Nanobody substitutions against a Streptomyces DUF2087 domain

A helical surface rich in alanine, valine and leucine offers few side chains to hydrogen-bond with, while the charged residues beside it are costly to bury without partners. A binder had to meet both kinds of chemistry at this site on a DUF2087 domain-containing protein from Streptomyces. Every structure here was computed, and every statement about binding was inferred from those models without any measurement.

Target sequence: MLWRFSEGEGEMTEKPLTHKQALAAVIQALGGTWDTERAVLALRVAGYRPADDEAAGKEARRNLRELAQDGVIVRPDPDQAVYRPA

Starting nanobody sequence: QVQLQESGGGLVQAGGSLRLSCAASGSISNIFATGWYRQAPGKEREFVATINSDGRTDYADSVKGRFTISRDNAKNTVYLQMNSLKPEDTAVYYCAVAQLRGGNWADLRLYWGQGTQVTVSS

Predicted starting complex, target first:
């Protein structure tokens, strides 16, 4: 199985993925457990260049919370900020 | 494009060990993670293990303590050491590479190997 956002088009898409969309795609594709640090790594590898570590962490946490609100990921232990695919 | 070559599968008796390899070549910049997944006949493909570009690892509960994922950066190769193998580990094992890009080029690209058969006899 091959899954790529850019594969279905002869040209690059005109609208890049949001951080939320990119995180959703990679979490669903890879599975496993996801915390703030792993989400920051994924965003940085995808080209995100935050002002500092605090900004990076805030961006990652916001996107993880929104994905959980959307039902894309779940937080199995409410006492830990660790997520898994729904 | 990223090309993946898996190797190391085979037939082994319960309690035995195998080491799978996944060699990556091509446009291998911006890799976020490499992972191993498996699919047994009649079952959905399942997560086995991942190693992130920063070296962090994650494992499915069913393999923790028995399987170890590792990476040799000089060879662009990721390994899965499988110890204490059980008949329920029988499956086709696939490696996958997740490549992420940002900005106007942001996309997720997921590349899969062809799979290598692991058969564990009792």
């Amino acid at each position: 199985m091959l899954w790529r956002f850019s594969e279905g088009e002869g040209e690059m898409t005109e609208k890049p993925l949001t951080h939320k969309q990119a995180l959703a795609a990679v979490i669903q594709a890879l599975g496993g457990t996801w915390d703030t640090e792993r989400a920051v790594l994924a965003l940085r590898v995808a080209g995100y260049r935050p002002a500092d570590d605090e900004a990076a962490g805030k961006e990652a946490r916001r996107n993880l919370r929104e994905l959980a609100q959307d039902g894309v990921i779940v937080r199995p232990d409410p006492d830990q900020a660790v997520y898994r695919p729904a | 494009q990223v090309q993946l070559q898996e190797s190391g599968g085979g037939l082994v008796q319960a309690g035995g060990s195998l080491r799978l390899s996944c060699a990556a070549s091509g446009s291998i910049s911006n890799i976020f993670a490499t992972g191993w997944y498996r699919q047994a006949p009649g079952k959905e493909r399942e997560f086995v293990a991942t190693i992130n570009s920063d070296g962090r690892t994650d494992y499915a509960d069913s393999v923790k303590g028995r399987f170890t994922i590792s990476r040799d950066n000089a060879k662009n190769t990721v390994y899965l050491q499988m110890n204490s193998l059980k008949p329920e580990d029988t499956a086709v094992y696939y490696c996958a590479v997740a490549q992420l890009r940002g900005g106007n080029w942001a996309d997720l690209r997921l590349y899969w190997g062809q799979g290598t058969q692991v058969t564990v006899s009792s």

Numbering ran sequentially along each chain, with no antibody scheme. In the starting model, binder F32 in CDR1 and L100 and L108 in CDR3 lay against the target's nonpolar helical surface. CDR2 faced target T33, D35, E37, R38 and L41, while framework Y37 and F47 met target L30 and G32, respectively. All substitutions were in the binder, and each variant was compared with the baseline, the best design up to that point.

The first variant combined A33→G in CDR1 with R56→N in CDR2. Binder A33 had grazed target L30, and R56 had formed salt bridges with target D35 and E37. The pair was predicted to diminish binding greatly. No reliable complex emerged. Losing the charge pairing or loosening the backbone with glycine could each have been responsible.

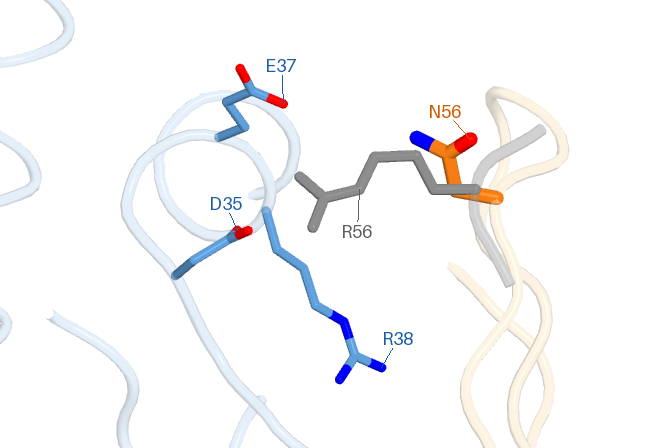
R56→N near target D35, E37 and R38, with the old side chain gray, the new one orange and target residues blue. Here and below, any dashes link polar atoms that lie close in one sampled model; the text goes by what most predictions agree on, which may be fewer bonds.

D54→L replaced a CDR2 aspartate that rested against target L41. The variant ranked far lower, and the binder could not be placed with confidence. Although leucine seemed a natural partner for leucine, the aspartate may have been needed to shape the CDR2 turn, a common role for that residue.

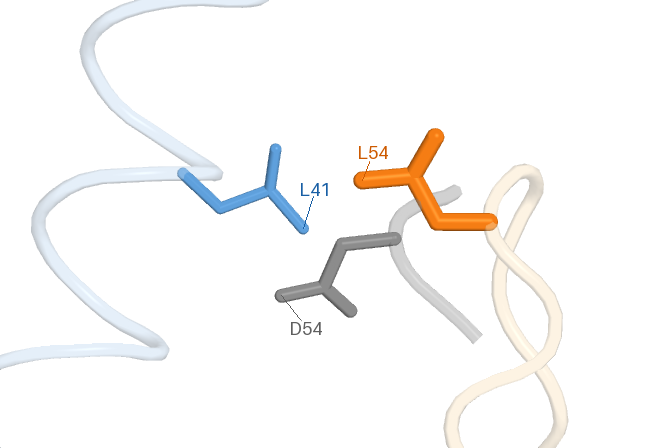
D54→L beside target L41.

Next came S53→A in CDR2 and G102→S in CDR3. The serine had brushed target L41 and V45, and the glycine target A46 and G47. Predicted binding was essentially unchanged. Binder A53 still skimmed L41, S102 found no lasting partner, and L108 lost contact with target W3. Both substituted positions appeared peripheral.

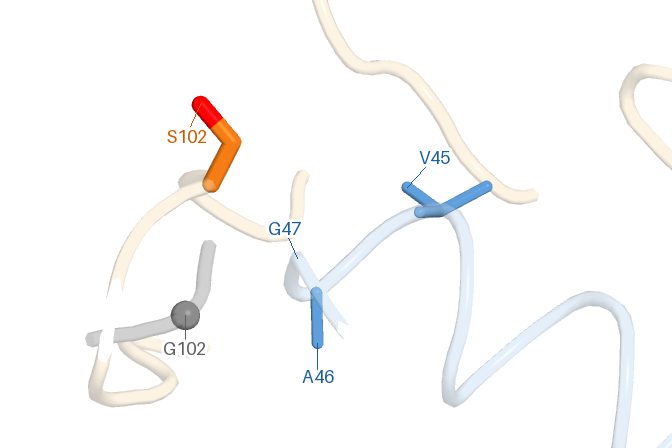
G102→S near target V45, A46 and G47.

L100→F and A106→F both lay in CDR3, where the leucine had packed against target A42, V45 and A46 and the alanine had only just reached target P16 and L17. The result was a large predicted gain, and this variant became the baseline. Binder F100 contacted target V26, V45 and A46, and F106 settled against P16 and L17, though L108 lost target W3. The rings probably covered more nonpolar surface, but their separate contributions were unknown.

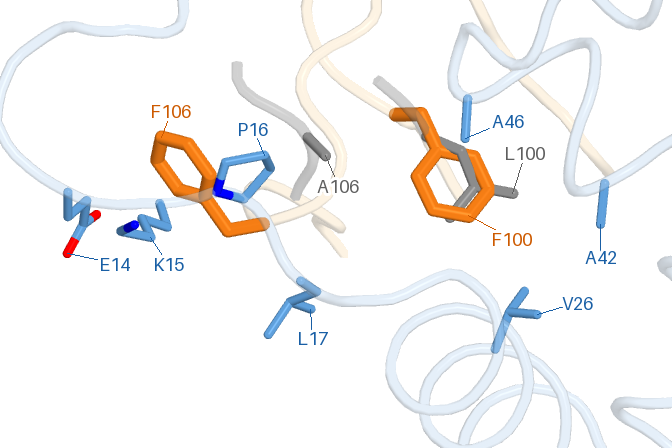
L100→F and A106→F with target P16, L17, V26, A42 and A46.

W105→F and L108→F followed in the same loop. The tryptophan had lain against target P16, H19, A22 and A46, and the leucine against target A25 and V26. Together they were predicted to boost binding, and both were carried forward. Binder F108 extended to target A29 and F100 gained target A22, whereas F105 had no stable contact. Fuller coverage of the helix was a plausible reason, although neither substitution was tested alone.

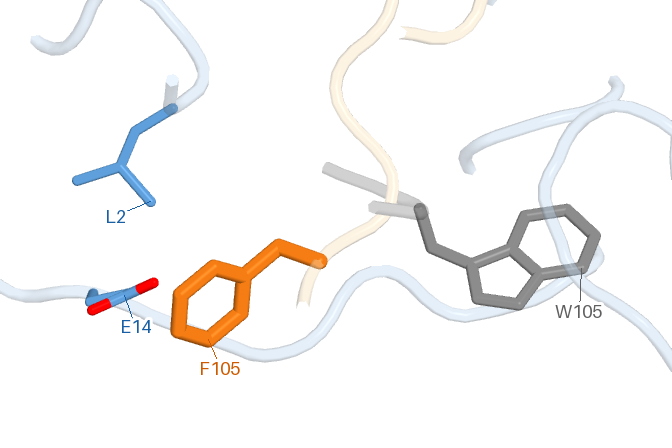
W105→F with target L2 and E14, the old binder laid onto the new pose.

Another variant paired D58→N in CDR2 with F100→M. Binder D58 had hydrogen-bonded to target T33, including its backbone, and F100 had covered target A22, V26, V45 and A46. It ranked far below the baseline. N58 kept the hydrogen bonds, but M100 retained only V26 and A46, the binder shifted, and its L110 left target A29. Thinner packing or the missing negative charge could have contributed.

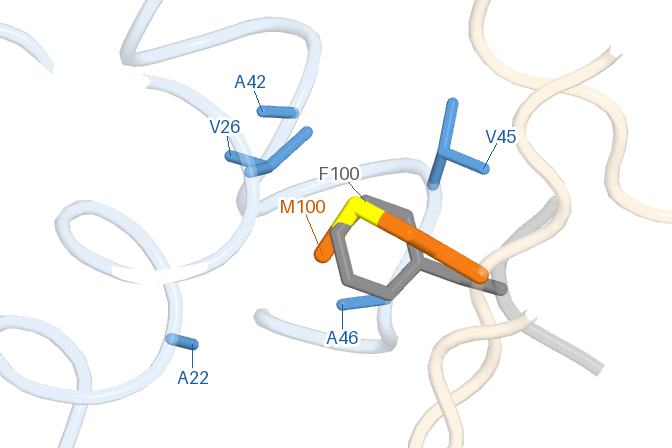
F100→M among target A22, V26, A42, V45 and A46.

F108→Y added a hydroxyl to the ring lying on target A25, V26 and A29. A large predicted loss followed. The tyrosine kept A25 and V26 but lost A29, while binder R109 picked up target M12. The hydroxyl may have been hard to accommodate against a patch with no polar side chain to receive it.

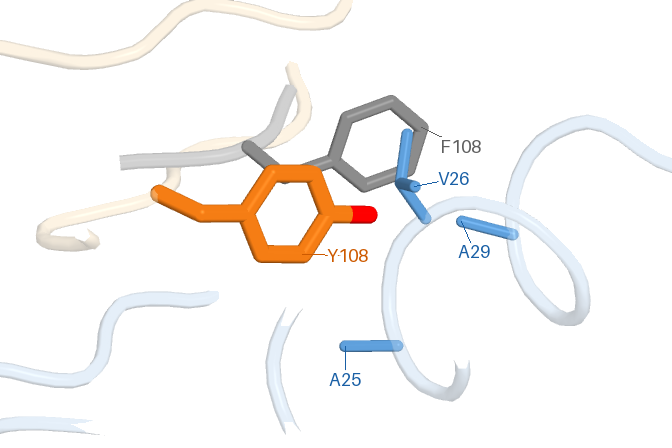
F108→Y against target A25, V26 and A29.

N52→Q was combined with F105→S. The CDR2 asparagine had hydrogen-bonded to target R38 and packed on target L41, while the phenylalanine had no steady partner. The variant ranked about level with the baseline. Binder Q52 preserved those interactions, and S105 lightly touched target P16 and A46. The longer amide apparently served equally well, and the ring at 105 seemed dispensable in this pose.

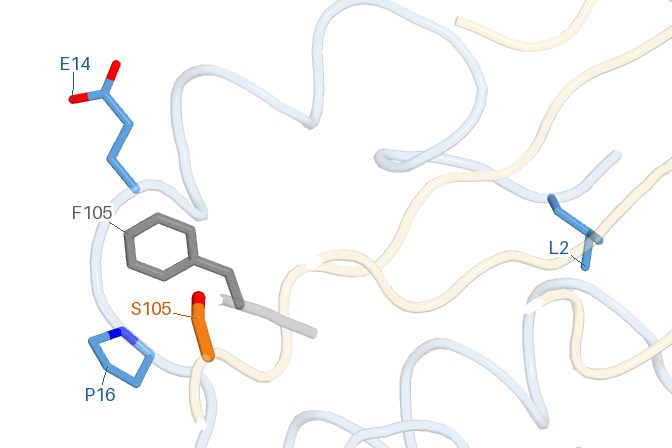
F105→S near target L2, E14 and P16.

F100→M was then paired with D107→S, exchanging the ring on target A22, V26, V45 and A46 along with a CDR3 aspartate that made no consistent contact. This was predicted to diminish binding. Binder M100 touched target V26, A42 and A46, S107 hydrogen-bonded to target E14, and F105 reached target P16. Both methionine variants had lost A22 and V45, suggesting that a flexible chain covered this surface less well, though each carried a second substitution.

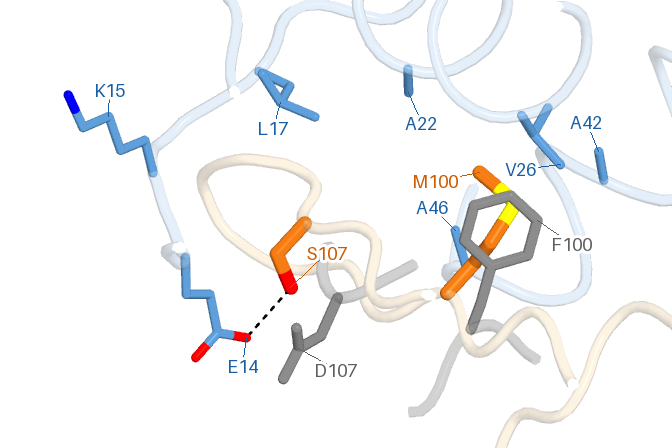
F100→M and D107→S with target E14, A22, V26, A42 and A46.

I31→T in CDR1 and R101→S in CDR3 altered an isoleucine at the fringe of target V45 and an arginine with no regular partner. There was no appreciable predicted change. Binder T31 still grazed V45 and S101 stayed unengaged, while F106 lost target L17. Neither original side chain seemed to contribute much.

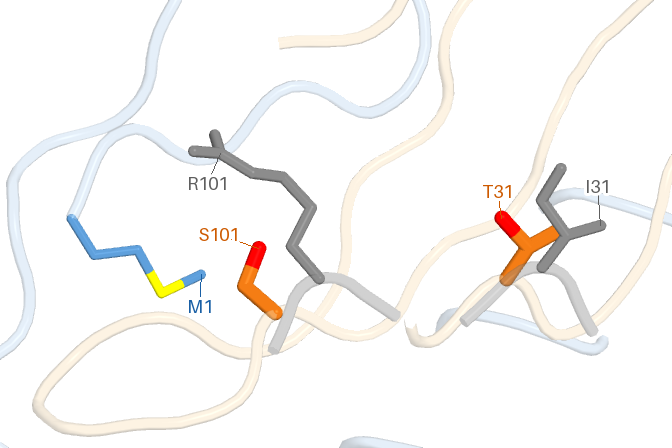
I31→T and R101→S, with target M1.

R101→D and F108→S changed that same free arginine and the ring covering target A25, V26 and A29. The predicted loss was large. Neither new residue held a contact, the binder moved, and its F100 lost target A22. Removing the ring probably cost nonpolar packing, and the charge reversal may have added to the cost.

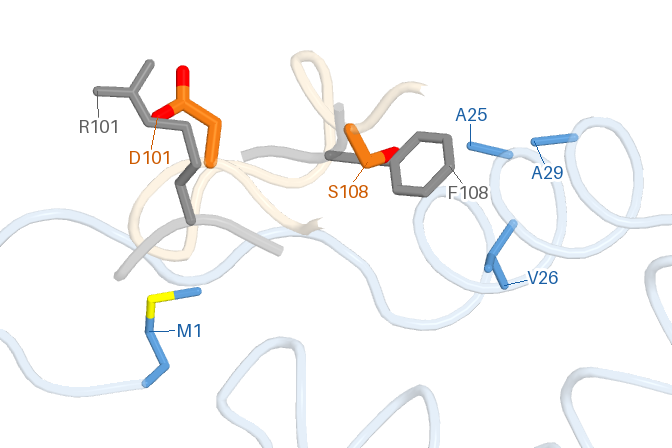
F108→S and R101→D with target M1, A25, V26 and A29.

F108→S was also made alone, again removing the ring from target A25, V26 and A29. It ranked lower. Binder S108 only skimmed target L17, A22 and A25. In a shifted pose, binder F100 traded A22 for target A42, and F105 formed a backbone hydrogen bond with L17. Serine was probably too small to replace the ring, and the milder loss suggested that R101→D had added a penalty in the preceding variant.

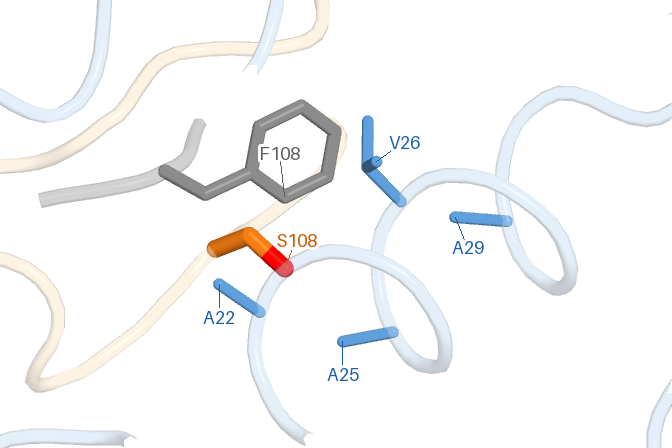
F108→S near target A22, A25, V26 and A29.

T50→W and D107→I replaced a CDR2 threonine hydrogen-bonded to target R38 and the unpartnered CDR3 aspartate. The combination was predicted to diminish binding sharply. Binder W50 lay against R38 and bonded to the backbone of target G31, while I107 found no partner. Binder F32 gained R38, F105 gained target P16, and F100 exchanged target A22 for A42. Crowding the arginine and losing its hydrogen bond was one possible cause, but the isoleucine could not be excluded.

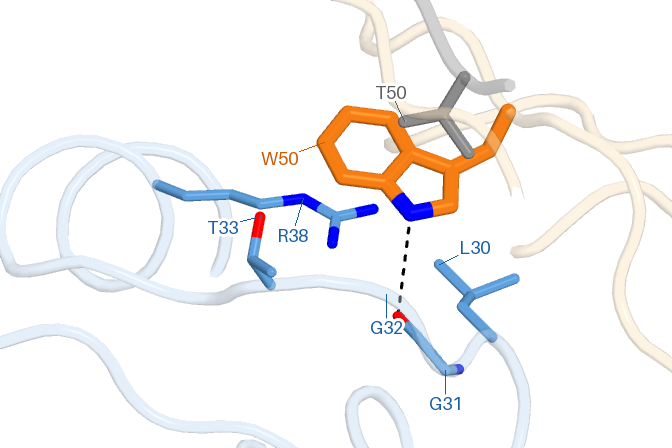
T50→W among target L30, G31, G32, T33 and R38.

D107→S was next made by itself, at a position that had no persistent target contact. It gave a predicted gain and entered the baseline. The serine barely reached target L17, but the pose changed. Binder F105 now packed against L17 and bonded to it backbone to backbone, F106 gave up that residue, and F100 gained target A42. The benefit was probably indirect, with a small neutral residue letting CDR3 settle differently. It also pointed to methionine as the liability in the earlier pairing with F100→M.

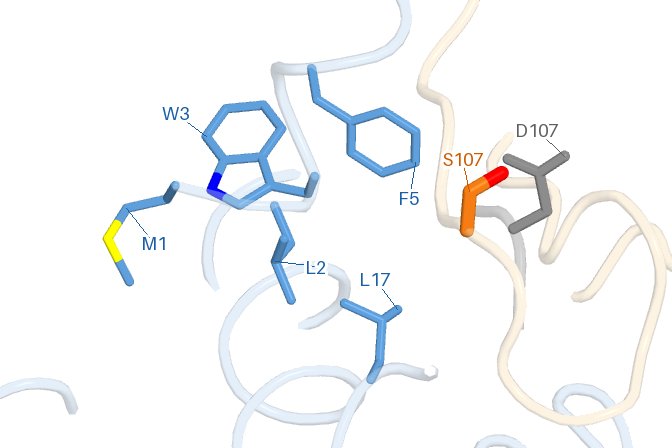
D107→S with target M1, L2, W3, F5 and L17.

F32→W enlarged the CDR1 ring surrounded by target V26, L30, W34, L41, A42 and V45. This variant ranked far lower. Tryptophan kept the same neighbors, but the binder shifted, breaking the hydrogen bonds from its N52 to target R38 and from its N104 to the backbone of target A46. Binder F100 lost A42, while F106 and Y111 gained target L17 and E7, respectively. The larger ring probably overfilled the pocket.

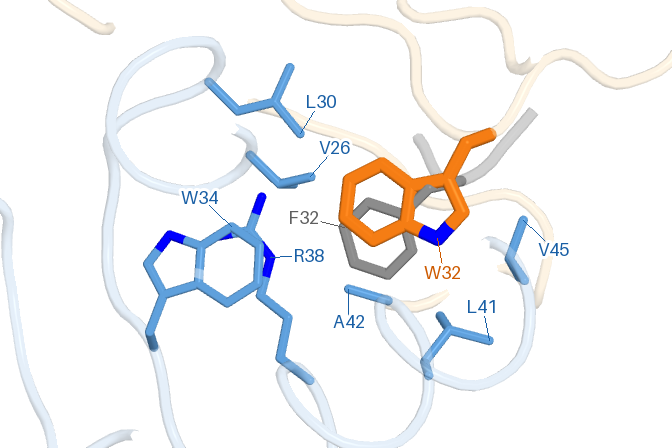
F32→W among target V26, L30, W34, L41, A42 and V45.

F105→Y was combined with the reversion S107→D. By then binder F105 lay among target L17, H19, A22, L43, A46, G47 and Y48, with backbone bonds to L17 and A46, and S107 grazed L17. The outcome was a predicted loss. Y105 packed only on target P16, and D107 was unengaged. Because phenylalanine had also sat outside that pocket when aspartate occupied 107, the reversion alone might have explained the result.

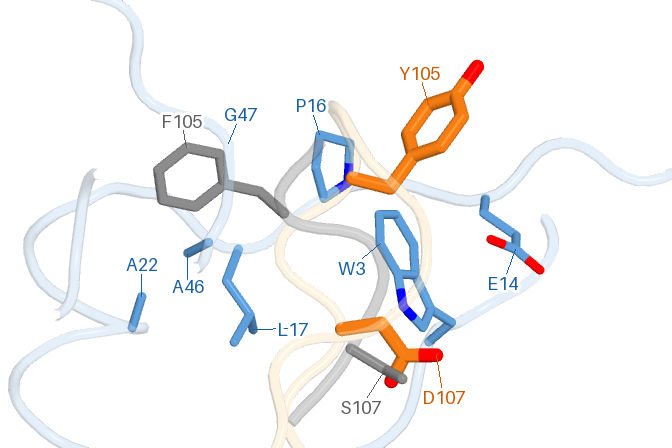
F105→Y and S107→D with target P16, L17, A22, A46 and G47.

G103→W and S107→A changed CDR3 residues that lightly touched target A46 and L17, respectively. The pair ranked below the baseline. Binder W103 found no stable contact, A107 still brushed L17, and N104 lost its backbone bond to A46. The loop may have needed glycine's flexibility or serine's hydroxyl, and this variant could not distinguish them.

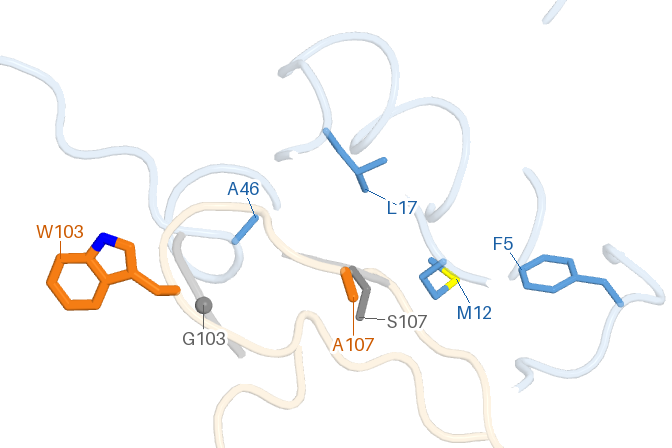
S107→A and G103→W with target F5, M12, L17 and A46.

F32→L and D58→N altered the ring in the pocket around target W34 and the aspartate bonded to target T33. They brought a large predicted loss. Binder L32 no longer reached W34, N52 lost its bond to target R38, and F100 lost target A42. N58 kept its T33 bonds and added contacts with target G32 and R38, and binder A33 gained target L30. Leucine may have underfilled the pocket, but both variants carrying N58 had fared badly, so its missing charge was also suspect.

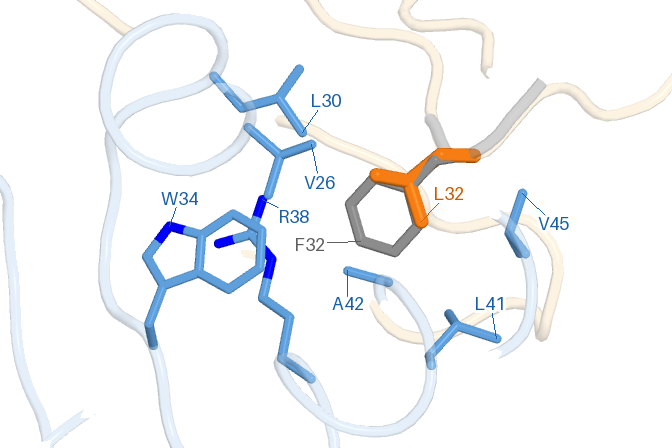
F32→L among target V26, L30, W34, L41, A42 and V45.

R56→K exchanged the arginine paired with target D35 and E37 for another cation. The ranking hardly moved. Lysine kept the salt bridge to E37 alone, suggesting that a positive charge there mattered more than reaching both carboxylates.

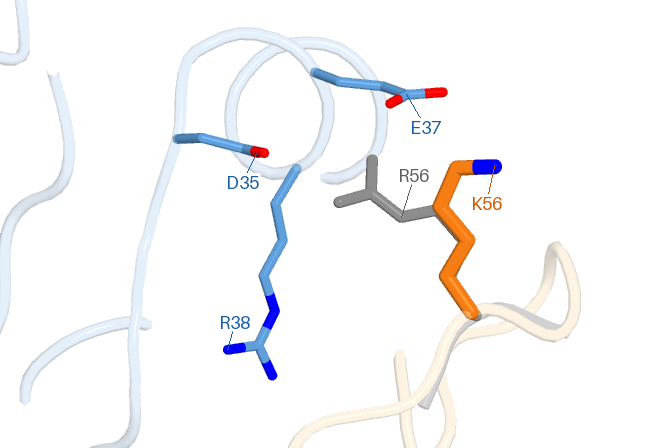
R56→K near target D35, E37 and R38.

The best design carried L100→F, W105→F, A106→F, D107→S and L108→F, all in CDR3. It ranked far higher than the starting nanobody, and its interface was modelled with confidence.

Final sequence: QVQLQESGGGLVQAGGSLRLSCAASGSISNIFATGWYRQAPGKEREFVATINSDGRTDYADSVKGRFTISRDNAKNTVYLQMNSLKPEDTAVYYCAVAQFRGGNFFSFRLYWGQGTQVTVSS

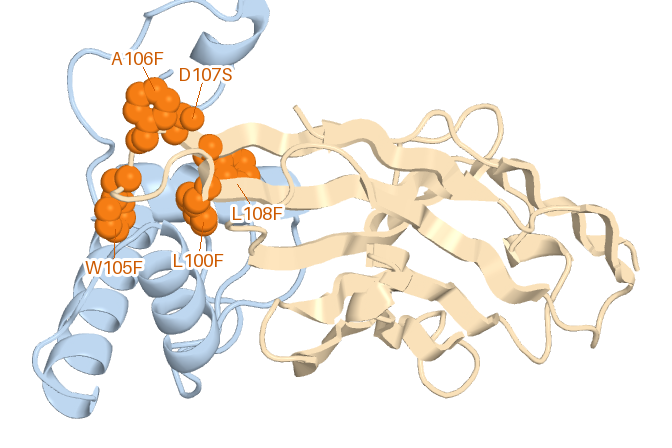
The final complex, with the target pale blue, the binder pale orange and side chains that differ from the start as orange spheres.

The predictions favored phenylalanine across this target's nonpolar face: binder F32 in the pocket by target L30 and W34, F100 between target V26 and the A42 to A46 stretch, and F108 on target A25, V26 and A29. They also favored serine over aspartate at binder 107, which accompanied F105 settling by target L17 and Y48. F106 arrived in an improved variant but held no firm contact in the final model.

On the polar side, the predictions favored keeping binder T50 and an amide at 52 for target R38, D54 beside target L41, a cation at 56 for target E37, and D58 at target T33. They argued against tryptophan at binder 32, leucine at 54, and tyrosine or serine at 108. With less certainty, since these came in pairs, they also disfavored leucine at 32, asparagine at 58, methionine at 100, aspartate at 101 and tryptophan at 50 or 103.